The target was a glyoxalase from Actinomycetes, possibly a single domain of it.

Target sequence: MSTKTQLVVDCHSPTLLLPFWAAALDYVPATPPEGHDSWRDYYLAIGEPEESLGDGDCCDRLVDPTERGPAVWFQVVPESKSVKNRLHLDLFVTDGSLPWAERREQLEDVVARLTALGGTIRTPIPSTEAEHFACGINDPEGNEFCLV

Starting binder sequence: QREEIREFQDYLIERFEEAKKKNMTKEEAKEYFKELKEELKGSGNKYYYRFFKAALNAYLERKEQ

Here is the predicted structure of the unmutated complex.
Amino acid sequence: MSTKTQLVVDCHSPTLLLPFWAAALDYVPATPPEGHDSWRDYYLAIGEPEESLGDGDCCDRLVDPTERGPAVWFQVVPESKSVKNRLHLDLFVTDGSLPWAERREQLEDVVARLTALGGTIRTPIPSTEAEHFACGINDPEGNEFCLV
Amino acid sequence: QREEIREFQDYLIERFEEAKKKNMTKEEAKEYFKELKEELKGSGNKYYYRFFKAALNAYLERKEQ
Repeated sequence: MSTKTQLVVDCHSPTLLLPFWAAALDYVPATPPEGHDSWRDYYLAIGEPEESLGDGDCCDRLVDPTERGPAVWFQVVPESKSVKNRLHLDLFVTDGSLPWAERREQLEDVVARLTALGGTIRTPIPSTEAEHFACGINDPEGNEFCLV
Repeated sequence: QREEIREFQDYLIERFEEAKKKNMTKEEAKEYFKELKEELKGSGNKYYYRFFKAALNAYLERKEQ
């Protein structure tokens, strides 16, 4: 039995990151703990001061609805990103068995969805079959990762 | 189910892009999405409602920046 894991993303805004990473991972926002109607109610109940919470539900977690992958927690920290991350995810979002042009269309679709949700392209979508098939993306706070 | 979730996400993105093109204020955007919010809240599909709320909050926060 392997050690259970959770991915923690230090950030300034769980609000900006939550829908982006939900779309990127095919994850869903976590339901609040039992007995609470919202994450806001939960965080107030465990002692978070109201002035430290943003507006709305205050959900800061994503879960894999299939329960196979690790949960993600967006942890608010005061520090801004200043240098490249030393860890990143590779997200396998295309079917490598498809003809190259069809695989590229899958990649284009994912890139379009993520940029509409606040991401930016770091390295271009491959234009020829000779290129390495990957696209570098930054999340809304500049965290680097790759689409394959 | 995954395909349905992605179709819903694309629908929302189109609606947010329309609001952005019309240069809606935060208050105008909240009103623009009010009916959809109540429909999703009443639908019983917790994941669509929760994703919608997350996406709307992110959209509103991006307008401030």

All structures and outcomes described here were predicted by computation, and none was measured in an experiment.

## Design 1: E61Q

Glu61, in the binder's third helix, hydrogen-bonded to the target's Ser13 and lay against Thr15 and Leu16. With E61Q, the binder was predicted to bind more weakly. Gln61 kept all three contacts, so they did not explain the result. The glutamate's negative charge may have mattered, perhaps by making a stronger hydrogen bond. The starting binder remained the parent sequence.

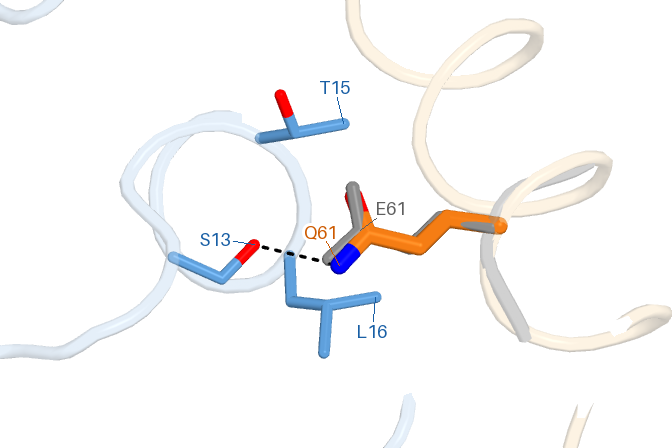
E61Q beside the target's Ser13, Thr15 and Leu16, with the old side chain in gray, the new one in orange and target residues in blue. In every panel, a dashed line is a polar contact in that particular model; some don't hold up in repeat predictions, and the text doesn't count them.

## Design 2: Y47A and A58S

Both mutations fell in helix 3, where Tyr47 rested on the target's Val28 and Ala58 on its Leu16 and Pro19. The predicted effect was negative. Ala47 made no lasting contact and Ser58 kept only Pro19, although the binder's Arg62 gained contacts with target residues 116 to 118. Either loss of nonpolar contact could have been responsible.

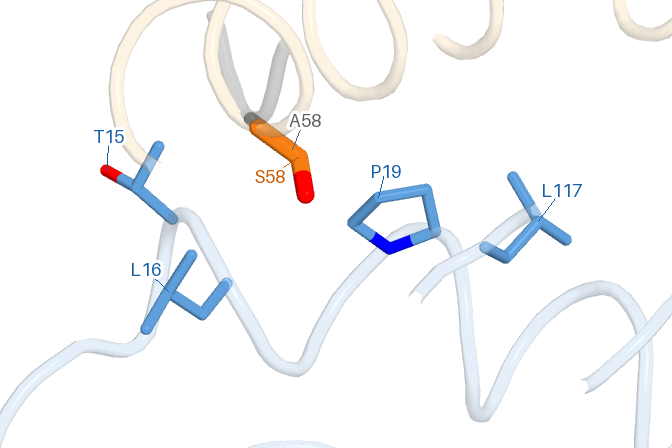
A58S with the target's Thr15, Leu16, Pro19 and Leu117.

## Design 3: F16I and F51Y

The binder's Phe16, in helix 1, had no stable contact with the target, while Phe51, in helix 3, sat against the target's Pro19 and Ala22. The pair F16I and F51Y was predicted to be damaging. Ile16 also stayed off the target. Tyr51 kept both contacts and added a hydrogen bond to the Pro19 backbone, but the binder's Ile13 lost Ala116 and its Ala58 lost Leu16. The hydroxyl may have shifted the fit, or F16I may have disturbed the binder's own packing.

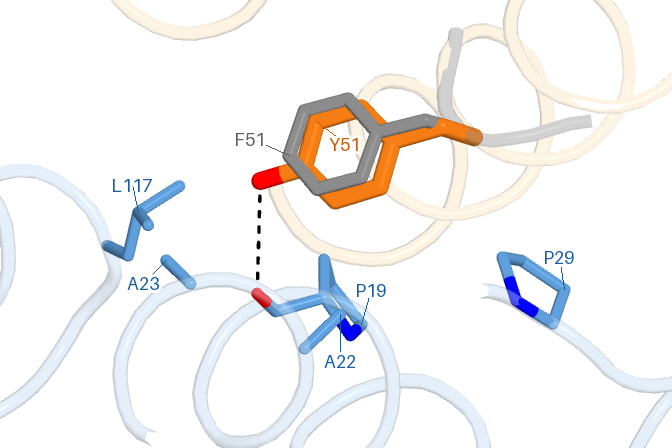
F51Y among the target's Pro19, Ala22, Ala23, Pro29 and Leu117.

## Design 4: D10N and R50L

These mutations replaced two charged residues. Asp10, in helix 1, formed a salt bridge with the target's Arg113, and Arg50, in helix 3, formed one with Asp57 while leaning on Pro29. The pair was predicted to be tolerated, with binding about unchanged, and was not carried forward. Asn10 only grazed Arg113, and Leu50 kept the Pro29 contact. Both bridges were gone, suggesting that they contributed little, as is common for ion pairs exposed to water.

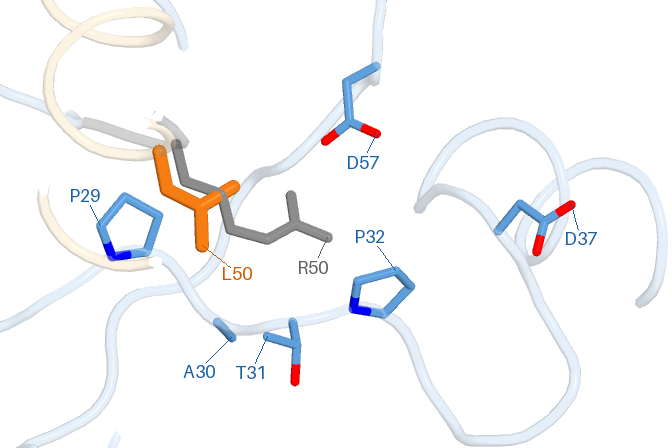
R50L near the target's Pro29, Ala30, Thr31, Pro32 and Asp57.

## Design 5: F51M and A54L

One turn apart on helix 3, Phe51 touched the target's Pro19 and Ala22, and Ala54 touched Leu18 and Pro19. With F51M and A54L, the binder was predicted to bind more tightly, and this design became the parent sequence.

Met51 lay against Pro29 instead, while Leu54 reached Leu18, Pro19 and Pro29 together. In helix 1, Arg2 gained a salt bridge with the target's Asp64, Ile5 met Val28, and Glu17 replaced Ile13 against Ala116. Leucine probably filled nonpolar space that alanine had left empty, and flexible methionine may have made room for it, but neither mutation was tested alone.

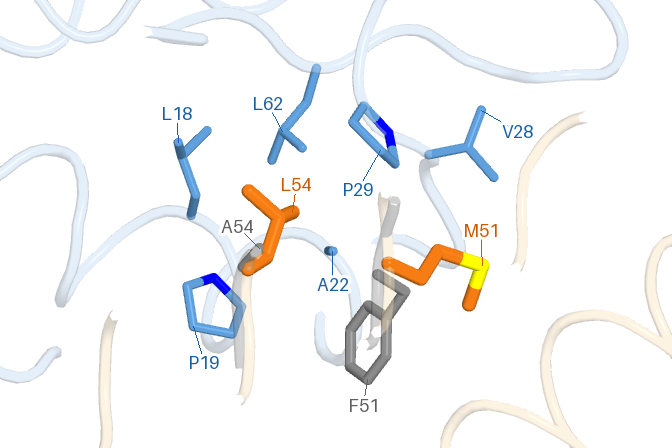
A54L and F51M with the target's Leu18, Pro19, Ala22 and Pro29.

## Design 6: Q9F

Gln9, in helix 1, rested against the target's Ala23. Q9F was predicted to be severely damaging. Phe9 spread over Pro19, Ala22 and Ala23, while the binder's Arg62 lost its contact with the target's Leu16. Although the ring found more nonpolar surface, its bulk may have kept the rest of the binder from seating well.

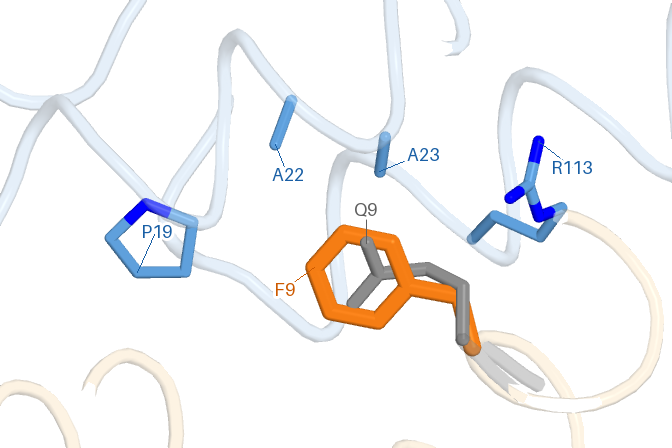
Q9F beside the target's Pro19, Ala22, Ala23 and Arg113.

## Design 7: R2Y and A58S

Near the start of helix 1, Arg2 lay along the target's Asp26, formed a salt bridge with Asp64 and hydrogen-bonded to Thr66. Ala58 touched the target's Leu16 and Pro19. Combining R2Y with A58S gave a binder predicted to bind far more weakly.

Tyr2 contacted Pro65 and Thr66 and hydrogen-bonded to the Pro65 backbone, but had no charge to offer the aspartates. Ser58 and the binder's Arg62 both lost Leu16, and Leu54 lost Pro19. The missing salt bridge and the looser helix 3 could both have contributed.

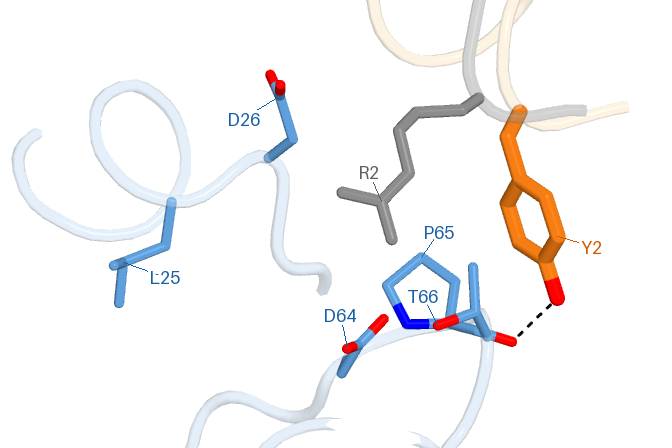
R2Y near the target's Asp26, Asp64, Pro65 and Thr66.

## Design 8: R50F and K53R

In the parent sequence, Arg50 lay on the target's Pro29 and hydrogen-bonded to the backbone of Pro29 and Ala30. Lys53, a turn further along helix 3, only brushed Asp57. R50F with K53R had a negative predicted effect. Phe50 touched Pro29, Thr31 and Pro32 without those hydrogen bonds, Arg53 stayed marginal, and the binder's Arg2 lost its bridge to Asp64. An aromatic ring may have been a poor partner for exposed backbone, though K53R could have shared the blame.

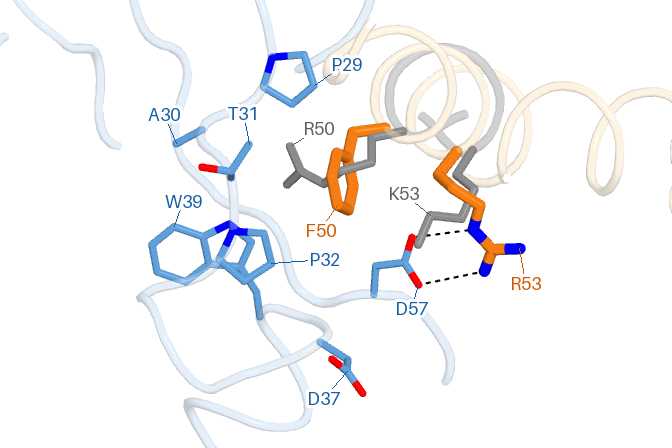
R50F and K53R near the target's Pro29, Ala30, Thr31, Pro32 and Asp57.

## Design 9: A58S

This time A58S was made alone, at the methyl group that met the target's Leu16 and Pro19. The binder was predicted to bind more weakly. Ser58 again kept only Pro19, suggesting that a hydroxyl suited this nonpolar spot poorly. The mutation probably accounted for some of the loss in designs 2 and 7 as well.

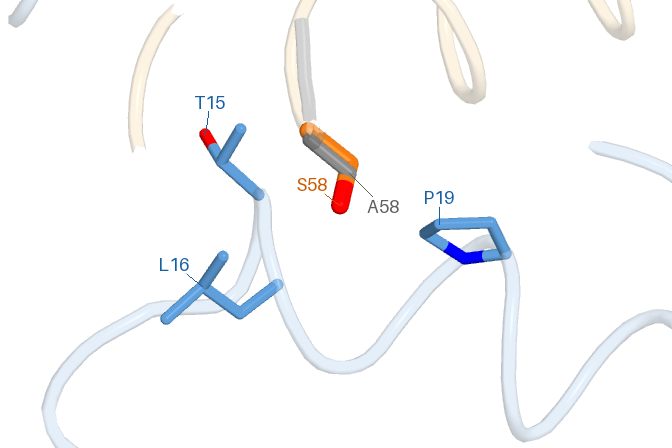
A58S beside the target's Thr15, Leu16 and Pro19.

## Design 10: D10W and A58Y

Aromatic residues replaced Asp10, which paired with the target's Arg113, and Ala58, which touched its Leu16 and Pro19. The predicted effect was strongly negative. The binder could not be placed reliably on the target, so no new contacts could be assigned. Tyrosine may have been too large for the space at position 58, but a cost from Trp10 could not be excluded.

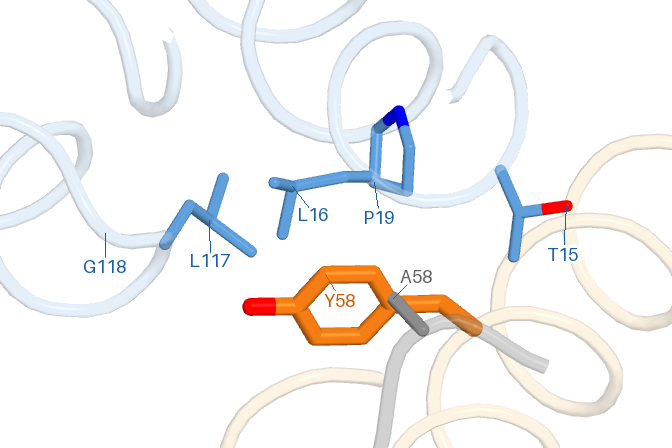
A58Y with the target's Thr15, Leu16, Pro19, Leu117 and Gly118.

## Design 11: E14D

Glu14, in helix 1, made no lasting contact with the target. E14D left predicted binding essentially unchanged and was not kept. Asp14 also stayed clear of the target, and the binder's Asp10 added a packing contact with Arg113. Shortening a side chain outside the interface while keeping its charge apparently mattered little.

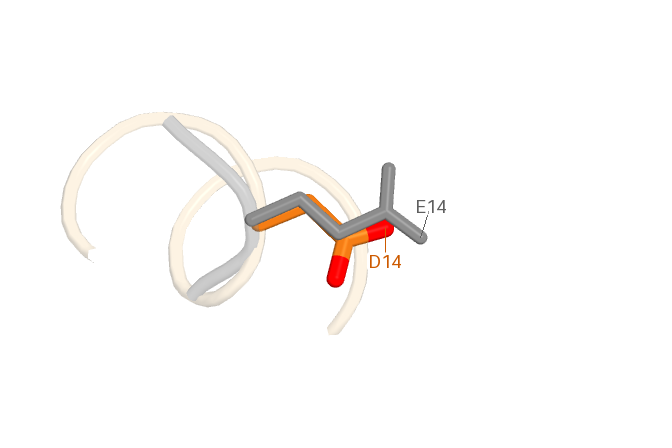
E14D, with no target residue close enough to be drawn.

## Design 12: Y47E and A55D

Two acidic residues entered helix 3, where Tyr47 rested on the target's Val28 and Ala55 just reached Pro19. The mutations were predicted to be tolerated, with no clear gain, and the parent sequence stayed as it was. Glu47 still touched Val28, and Asp55 only skimmed Pro19 and Leu117. The binder's Gln9 traded its Ala23 contact for hydrogen bonds to Arg113 and the Ala22 backbone. Position 47 seemed not to need a ring, perhaps because glutamate's methylene groups could also cover Val28.

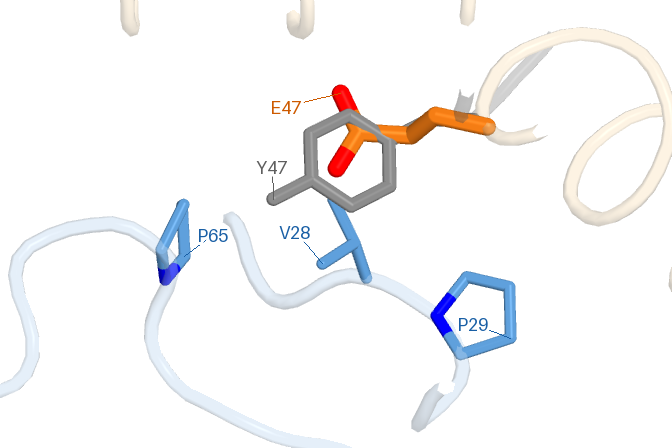
Y47E near the target's Val28, Pro29 and Pro65.

## Design 13: I13Y

Ile13, midway along helix 1, sat against the target's Leu117. With I13Y, the binder was predicted to bind much more weakly. Tyr13 met Arg113 and Ala116 instead, while the binder's Glu17 lost Ala116 and its Arg62 lost Leu16. The ring probably could not fit where isoleucine had, and displaced other contacts.

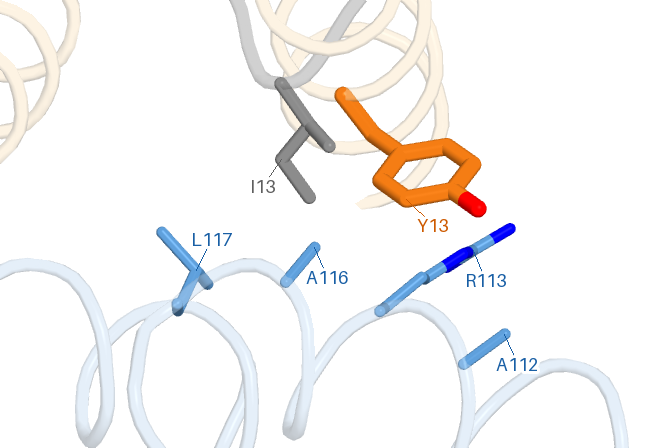
I13Y beside the target's Ala112, Arg113, Ala116 and Leu117.

## Design 14: A58L and E61S

Ala58 touched the target's Leu16 and Pro19, and Glu61 hydrogen-bonded to Ser13 while contacting Thr15 and Leu16. Together, A58L and E61S were predicted to be very damaging. Leu58 kept both contacts, but Ser61 lost the hydrogen bond and only grazed Thr15. The binder's Leu54 lost Pro19, and Arg62 lost both Leu16 and its hydrogen bond to the Leu117 backbone. Leucine may have propped helix 3 away from the target, and serine was probably too short to replace glutamate.

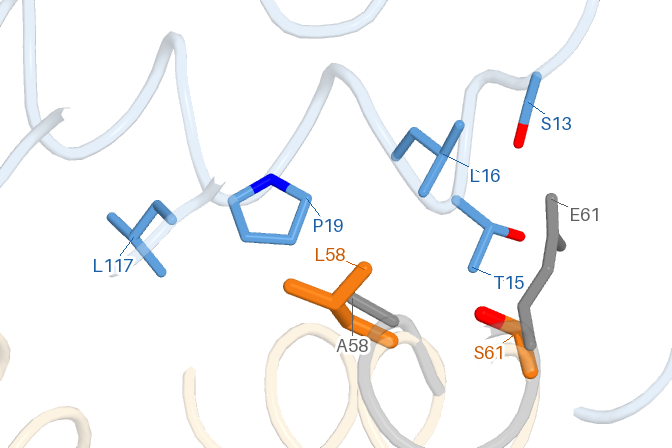
A58L and E61S with the target's Ser13, Thr15, Leu16, Pro19 and Leu117.

## Design 15: I13V and Q65K

Ile13 contacted the target's Leu117, and Gln65, at the binder's C-terminus, lightly touched the target's Leu16. For I13V with Q65K, the predicted effect was negative. Val13 still reached Leu117, and Lys65 made no stable contact. Valine, one carbon smaller, may have filled the site less well, but the two mutations could not be separated.

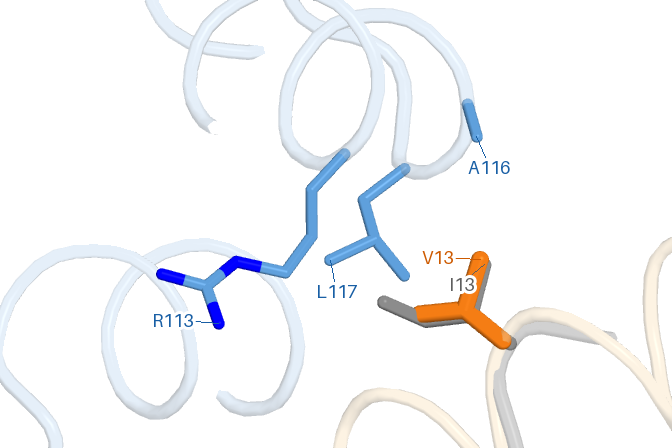
I13V beside the target's Arg113, Ala116 and Leu117.

## Design 16: K53E

K53E reversed the charge of a helix 3 residue that only brushed the target's Asp57. The mutation was predicted to be advantageous and was carried forward. Glu53 had no lasting contact with the target, so the contacts did not explain the gain. One possibility was a favorable pairing with the binder's own Arg50, a turn away.

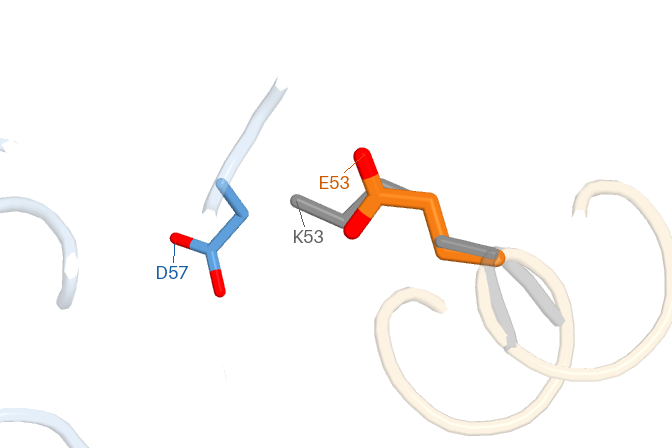
K53E near the target's Asp57.

## The resulting binder

The best design overall was design 16, carrying F51M, K53E and A54L. It was predicted to bind far more tightly than the starting binder, with a confidently modelled interface.

Final binder sequence: QREEIREFQDYLIERFEEAKKKNMTKEEAKEYFKELKEELKGSGNKYYYRMFELALNAYLERKEQ

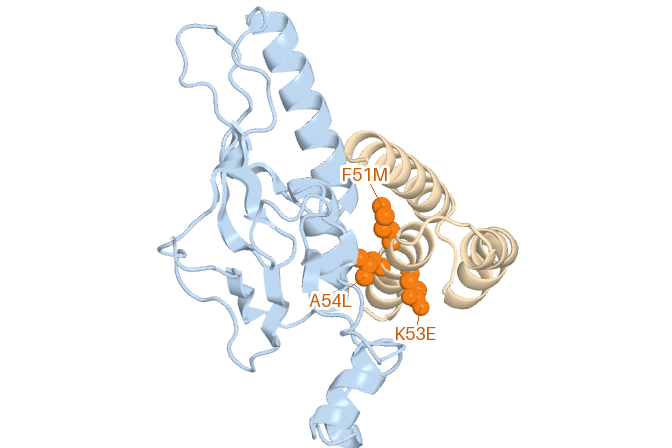
The final complex, with the target in pale blue, the binder in pale orange and the side chains that differ from the start as orange spheres.

## What the target wanted

The predictions favored nonpolar side chains of well-matched size at the center of the interface. On helix 3, these were Met51 and Leu54, introduced together, over the target's Leu18, Pro19 and Pro29, and the small Ala58 against Leu16 and Pro19. On helix 1, Ile13 suited the target's Leu117, and Ile5 covered Val28.

Around this center, the predictions favored glutamate at binder position 61, bonded to the target's Ser13, and glutamate over lysine at 53. Three binder arginines also held polar contacts: Arg2 with Asp64, Arg50 with the backbone of Pro29 and Ala30, and Arg62 with the backbone of Leu117. None of these arginines was changed alone. Positions 14, 47 and 55 accepted acidic residues, and the salt bridges from positions 10 and 50 appeared dispensable in the starting binder.

The clearest things to avoid were aromatic rings at positions 9 and 13, serine at 58 and glutamine at 61. Larger residues at 58 also fared badly, though only in combination with other mutations. Extra contacts at one position did not ensure tighter predicted binding, particularly when contacts elsewhere were lost.